Substitutions in a minibinder against a bacterial thioesterase domain-containing protein

A methionine sits on a strand of the target, a bacterial thioesterase domain-containing protein, just after a loop bearing an arginine. The complexes described here were modeled, and every binding outcome is a prediction drawn from them.

Target sequence: MTGLTREQTEEMKTSLFAPWVQDLNLTIEHAGADRAVVRMPFSERLTRVGGTVCGQAIMALADTSMVFLISGAFGEFRPMTTVTQTTSFMRAIAERDVIAEARLLKLGRTMAFGDVTIRADGEDAPAGHVSSTYAIIPQKG

Starting binder: SLDEIVYILIEALQMAQNPENRKAALAALSDAIDYIDKNYPPDDEDAQDFKAALEQVKKQIESLPQ

In silico complex, binder last:
């Protein structure tokens, strides 16, 4: 059984991501062995023309969620690089926190495969879906 | 080894950011795919997953505007 502790997720949030990603103020609500849940609080700074949360922020949330997902599978941060990411935006989100639920589909020695379901807080229907693949960077020693 | 191929992938992705380097990036990816074919059996799941990822990255680079 693995997953990440709250201390690990807080350390990762402040040490691994660009300052603008940190400015999203993400909350790691769950970081288990095969599932991660990350909340991006609503901010008017995230809205595009028309008042909806911009796709760039949603994509950053999804990519960041996969880092916590894969690290949760190892029980610690593992360096990785994104190989592919495909995002489907299915409906707009306005004036709500955004919830990303990442699930591990397959974890091999060299590759990890996952998807991320995006929804507005308080809504059941997904607003977006992200299919992602990552290469696992070898550990030294 | 597959570990070494990860670093080739990373370098190729960095190179492809510059249009002038994309031909070289594609060549490095092709060489990595060849290496996998020559050194790992078809039933090595980790190697085949990585090969598929390399092929997918090649397609993405090939689809970029000039």
């Amino acid at each position: 059984m693995t997953g990440l502790t709250r201390e690990q997720t807080e350390e990762m949030k402040t040490s691994l991501f660009a300052p603008w990603v940190q400015d999203l103020n993400l909350t790691i609500e769950h970081a288990g062995a095969d599932r991660a849940v990350v909340r991006m609080p609503f901010s008017e700074r995230l809205t595009r023309v028309g008042g909806t949360v911009c796709g760039q922020a949603i994509m950053a949330l999804a990519d960041t969620s996969m880092v916590f997902l894969i690290s949760g599978a190892f029980g610690e941060f593992r360096p990785m690089t994104t190989v592919t990411q495909t995002t489907s935006f299915m409906r707009a989100i306005a004036e709500r926190d955004v919830i990303a639920e990442a699930r591990l589909l397959k974890l091999g020695r060299t590759m990890a495969f996952g998807d991320v379901t995006i929804r507005a807080d308080g809504e059941d229907a997904p607003a977006g879906h992200v299919s992602s693949t990552y290469a696992i960077i070898p550990q030294k020693g | 080894s597959l570990d070494e191929i990860v670093y080739i992938l990373i370098e190729a992705l960095q190179m492809a950011q510059n249009p002038e380097n994309r031909k070289a990036a594609l060549a490095a990816l092709s060489d990595a795919i060849d290496y996998i074919d020559k050194n790992y059996p078809p039933d090595d799941e980790d190697a085949q997953d990585f090969k598929a990822a390399l092929e997918q990255v090649k397609k993405q680079i090939e689809s970029l505007p000039q």

The starting design, which could not be placed reliably on the target, was the first parent sequence. All substitutions were in the binder, and residues numbered above 66 belong to the target.

1. Y to F at position 7 and L to M at 13 (helix 1), with Q to S at 56 (helix 3), were predicted to improve binding. A defined pose appeared, with F7 against the target's I137 and P138, nonpolar loop residues that plausibly suit a ring without a hydroxyl. M13 only grazed T82, and S56 grazed T84. All three were kept, their contributions unresolved.

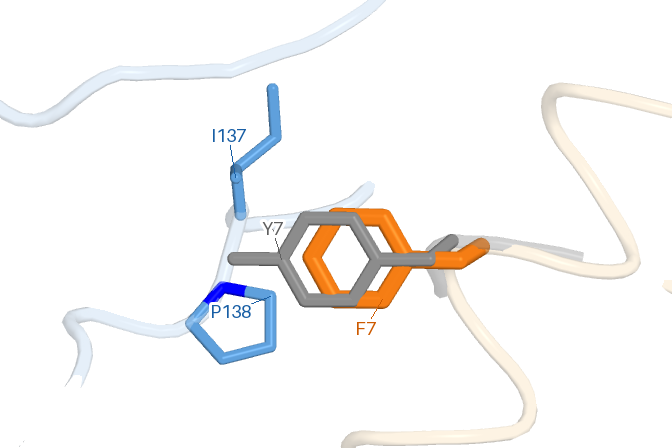
Y to F at position 7 beside target I137 and P138, with the old side chain gray, the new one orange and target residues blue. Each close-up shows one of several predicted models, with close polar atoms joined by dashes; only those that persist from model to model count as bonds in the text.

2. D to W at position 3 and I to H at 10 (helix 1), with E to D at 45 (helix 3), were predicted to impair binding severely. No reliable pose remained. D3 had formed a salt bridge with the target's R109, E45 another with K106, and I10 had rested on T81 and I137. Losing a charge, shortening an acid or adding polarity could each have been responsible.

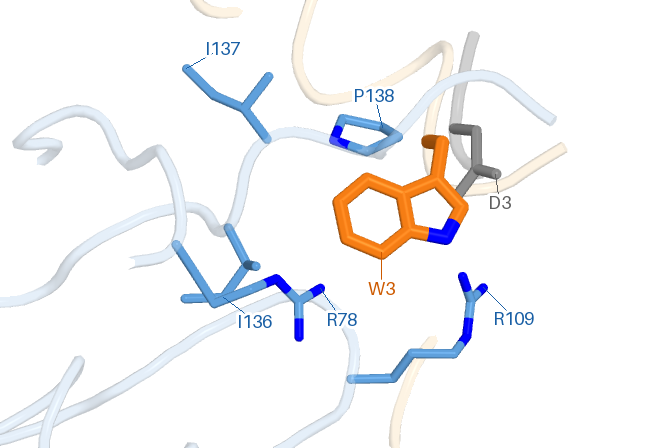
D to W at position 3, overlaid on the parent pose near target R109, I137 and P138.

3. V to F at position 6 (helix 1) and D to K at 46 (helix 3) brought a large predicted loss of binding. The pose became uncertain. A ring may have crowded V6's place against the target's P138, while lysine put a positive charge near R109, where D46 had hydrogen-bonded to the backbone.

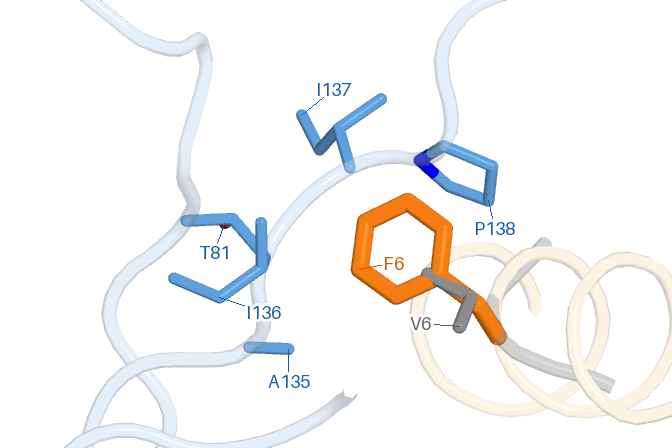
V to F at position 6, overlaid on the parent pose near target A135, I136, I137 and P138.

4. With M to F at position 13 (helix 1), E to P at 45 and D to W at 49 (helix 3), predicted binding was greatly impaired. The binder had no dependable placement. Both salt bridges to the target's K106 lost their acids, and tryptophan may have been too bulky for D49's place against M111 and F113.

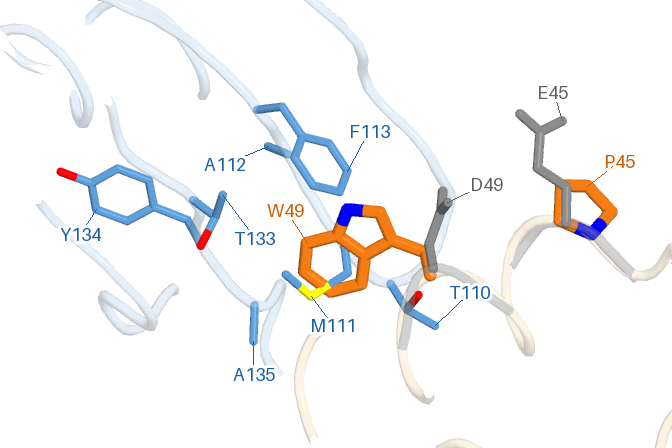
D to W at position 49 and E to P at 45, overlaid on the parent pose near target T110, M111 and F113.

5. I to A at position 10 (helix 1) and D to P at 49 (helix 3) were predicted to weaken binding sharply. No convincing complex formed. Alanine offered less surface to the target's T81 and I137, while proline could not pair with K106 and may have distorted the helix.

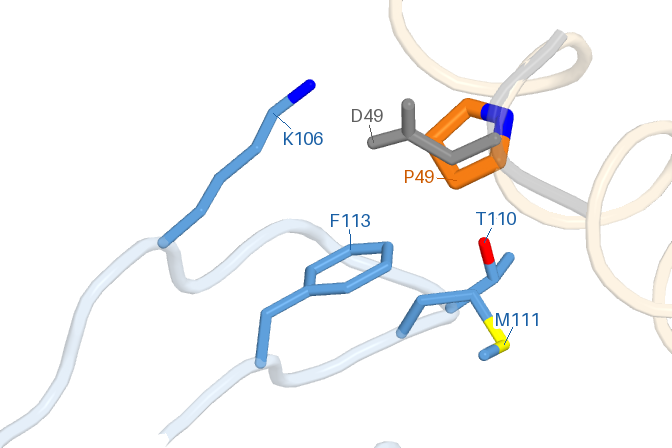
D to P at position 49, overlaid on the parent pose near target K106, M111 and F113.

6. D to I at position 3 (helix 1) and Q to L at 60 (helix 3) greatly impaired predicted binding. The pose was unresolved. Q60 had only brushed the target's V83 and T84, so losing D3's salt bridge to R109 seemed the likelier cause.

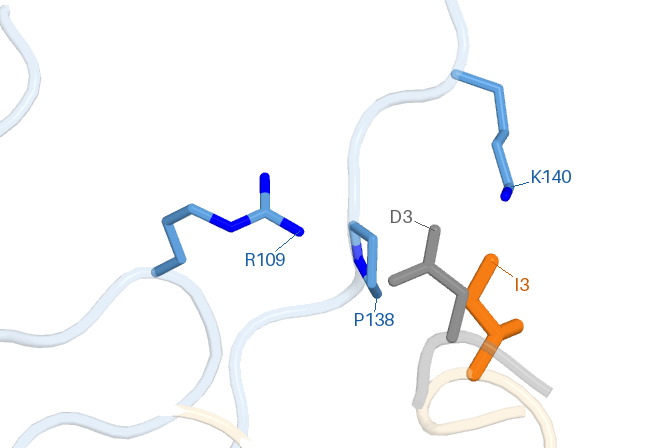
D to I at position 3, near target R109, P138 and K140.

7. F to V at position 50 and A to T at 52, both in helix 3, were predicted to improve binding. V50 kept the ring's contact with the target's T110 but not M111, and position 52 still had no steady partner. V6 gained T110 and M13 gained V83, although E45 stopped packing against K106. The smaller residue may have let helix 1 settle closer. This variant became the parent sequence.

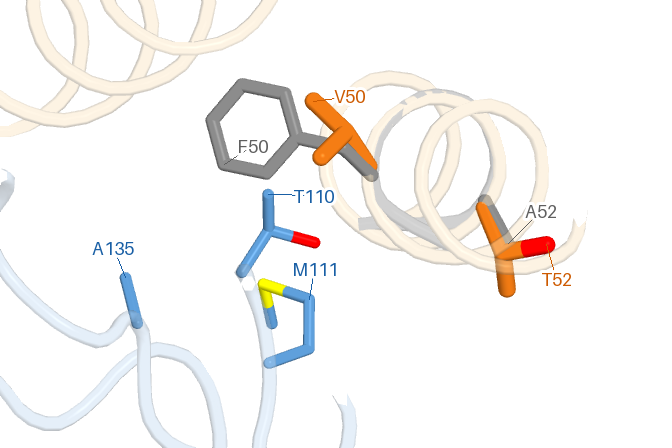
F to V at position 50 and A to T at 52, with target T110, M111 and A135.

8. F to A at position 7 and I to A at 10, both in helix 1, were predicted to impair binding. F7 had lain against the target's P138, and I10 against T81 and I137. The alanines only skimmed P138 and I137, and M13 left V83, suggesting that this patch needed larger nonpolar side chains.

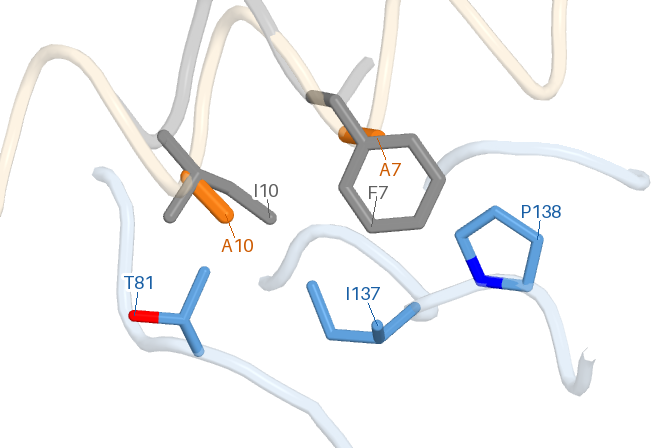
F to A at position 7 and I to A at 10, facing target T81, I137 and P138.

9. L to M at position 2 and M to I at 13 (helix 1), with A to P at 53 (helix 3), lowered predicted binding. I13 retained the target's V83, and P53 added F113 and T133 to alanine's contact with M111. However, position 2 left T110, and D46 lost its hydrogen bonds to R109 and T110. Proline may have disturbed helix 3 enough to outweigh the extra packing.

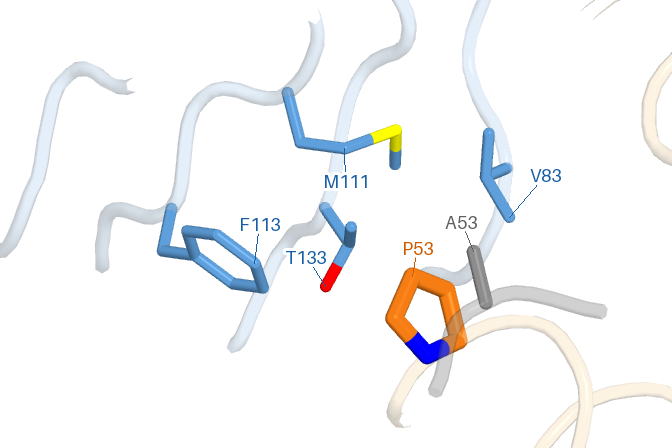
A to P at position 53, among target V83, M111, F113 and T133.

10. For Y to E at position 35 (helix 2) and S to Q at 56 (helix 3), the prediction was improved binding. Position 35 had no steady target contact in either form. Serine had hardly reached the target's T84, whereas the restored, longer glutamine hydrogen-bonded to T84 and T133, the likelier source of the gain. L9 and V50 also met M111. Both substitutions were carried forward.

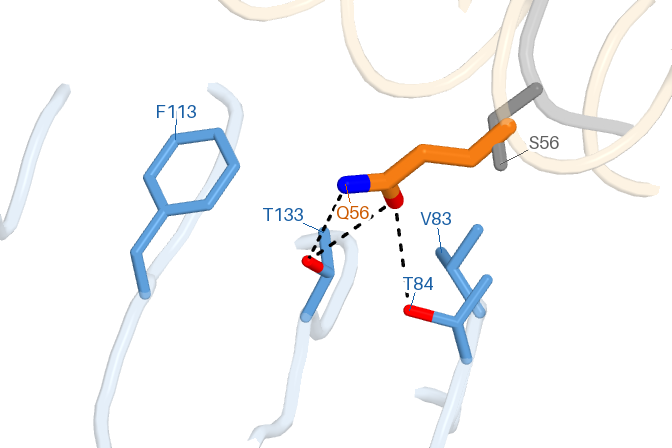
S to Q at position 56, beside target T84 and T133.

11. F to W at position 7 and M to R at 13 (helix 1), with A to D at 53 (helix 3), were predicted to impair binding greatly. The model lost its defined pose. Charges replaced nonpolar contacts with the target's V83 and M111, probably at a cost in burial, and the larger ring may have fitted P138 poorly.

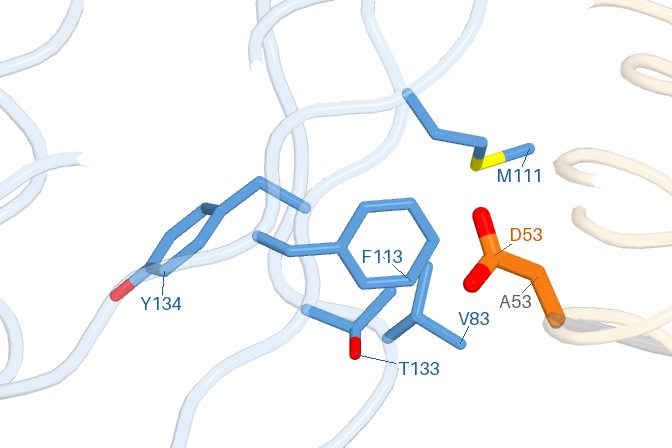
A to D at position 53, overlaid on the parent pose near target V83, M111 and F113.

12. V to M at position 6 (helix 1), with D to I at 49 and V to I at 57 (helix 3), caused a steep fall in predicted binding. No trustworthy pose emerged. Isoleucine could not replace D49's salt bridge to the target's K106, and methionine may have overfilled V6's space by T110 and P138. V57 had only grazed V83.

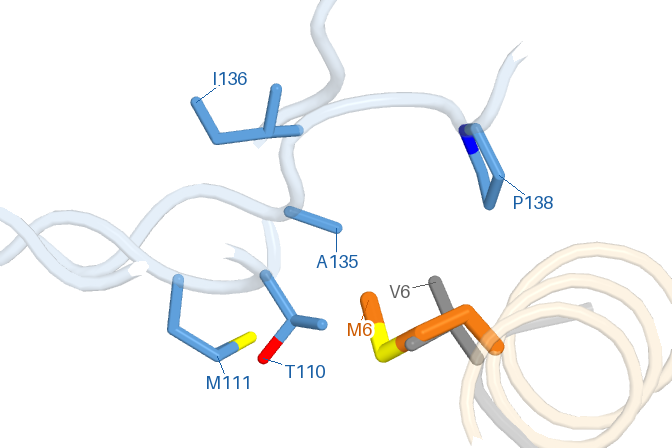
V to M at position 6, near target T110, M111 and P138.

13. L to A at position 9 (helix 1) and D to E at 46 (helix 3) were predicted to weaken binding substantially. Alanine lost leucine's contact with the target's M111. E46 kept a salt bridge to R109 but not the hydrogen bonds to R109 and T110, and L2 and V50 also left T110. Preserving the charge was not enough in this pairing.

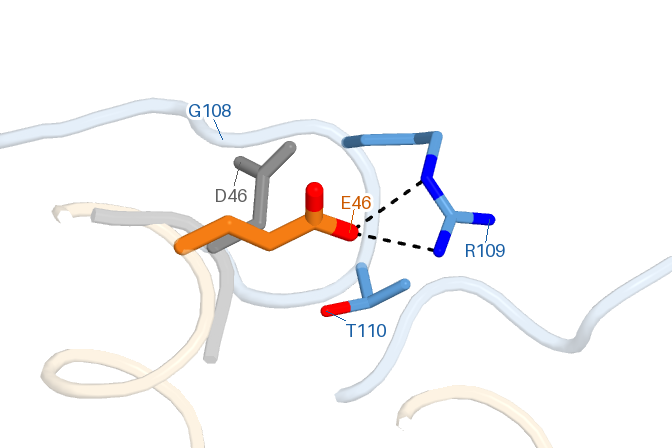
D to E at position 46, beside target G108, R109 and T110.

14. After L to F at position 2 (helix 1) and D to Q at 49 (helix 3), predicted binding was heavily impaired. The placement became unreliable. L2 had rested on the target's T110, where a ring may have fitted badly. Glutamine stayed polar but could not form a salt bridge with K106, a lack shared by every replacement of D49.

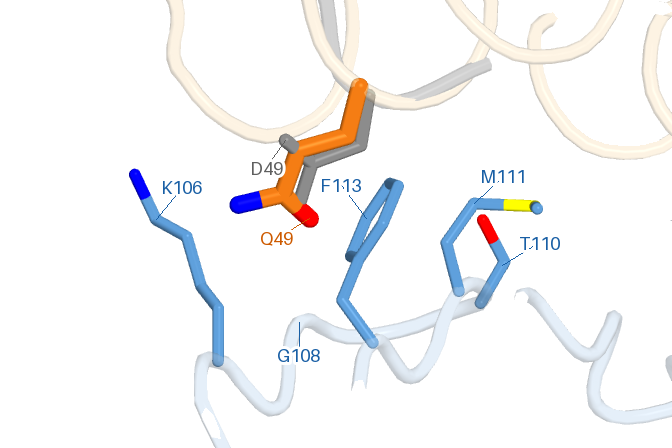
D to Q at position 49, near target K106, M111 and F113.

15. D to K at position 3 and L to I at 9, both in helix 1, were predicted to impair binding strongly. K3 still touched the target's P138 but lost the salt bridge to R109, which it probably repelled. Position 9 traded M111 for V83, and L2, D46 and V50 lost contacts with T110.

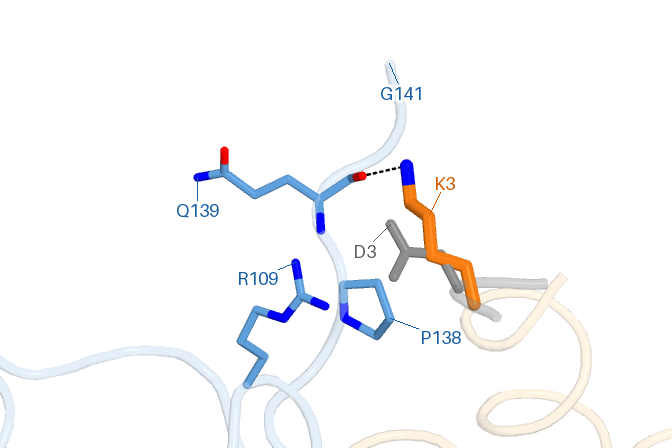
D to K at position 3, near target R109 and P138.

16. L to V at position 2 (helix 1), with V to G at 57 and K to R at 59 (helix 3), was predicted to improve binding. V2 left the target's T110 and brushed R109, G57 grazed T84 instead of V83, and position 59 had no steady contact. Elsewhere, V6 gained M111, I10 gained A135 and E45 packed against K106, while M13 left V83 and D46 lost its hydrogen bonds to R109 and T110. The substituted residues' own contacts did not explain the gain. All three were kept.

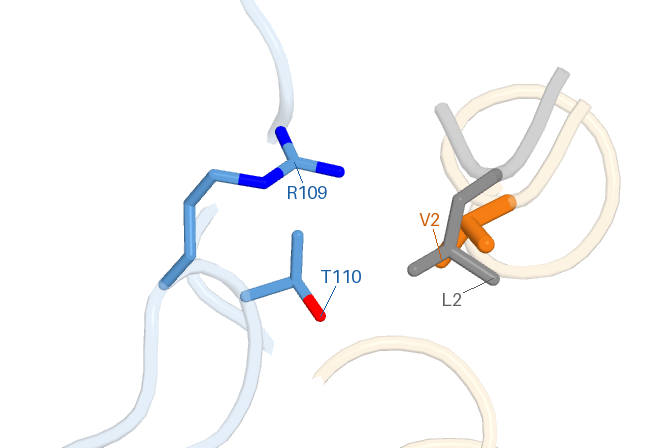
L to V at position 2, beside target R109 and T110.

Variant 16 was the best design overall, with a confidently modeled interface and far better predicted binding than the start.

Final binder: SVDEIVFILIEAMQMAQNPENRKAALAALSDAIDEIDKNYPPDDEDAQDVKTALEQGKRQIESLPQ

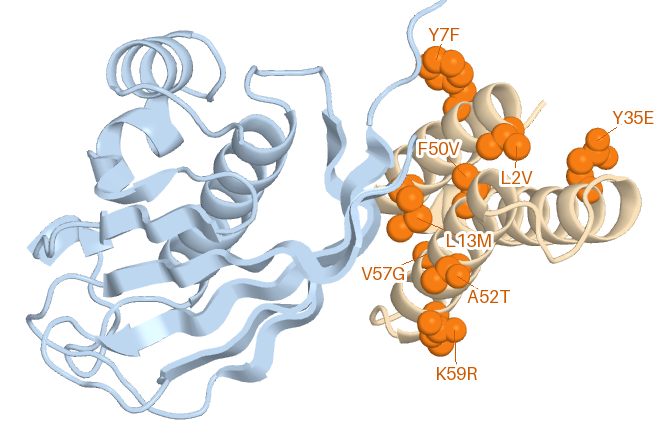
The final complex, with the target pale blue, the binder pale orange and side chains that differ from the start as orange spheres.

The predictions favored a nonpolar center flanked by acids, although substitutions always came in groups, so each preference is an inference. The target's M111 was covered by binder V6, L9, V50 and A53, with T52 on neighboring F113. F7 lay on I137 and P138, and I10 on T81 and A135. Acids at 3 and 46 paired with R109, and those at 45 and 49 with K106. Glutamines at 56 and 60 hydrogen-bonded to T133 and the Q85 backbone.

The modeled results argued against removing or reversing those negative charges, enlarging position 6, shrinking 7, 9 or 10 to alanine, placing charge against V83 or on M111 at position 53, and putting proline in helix 3.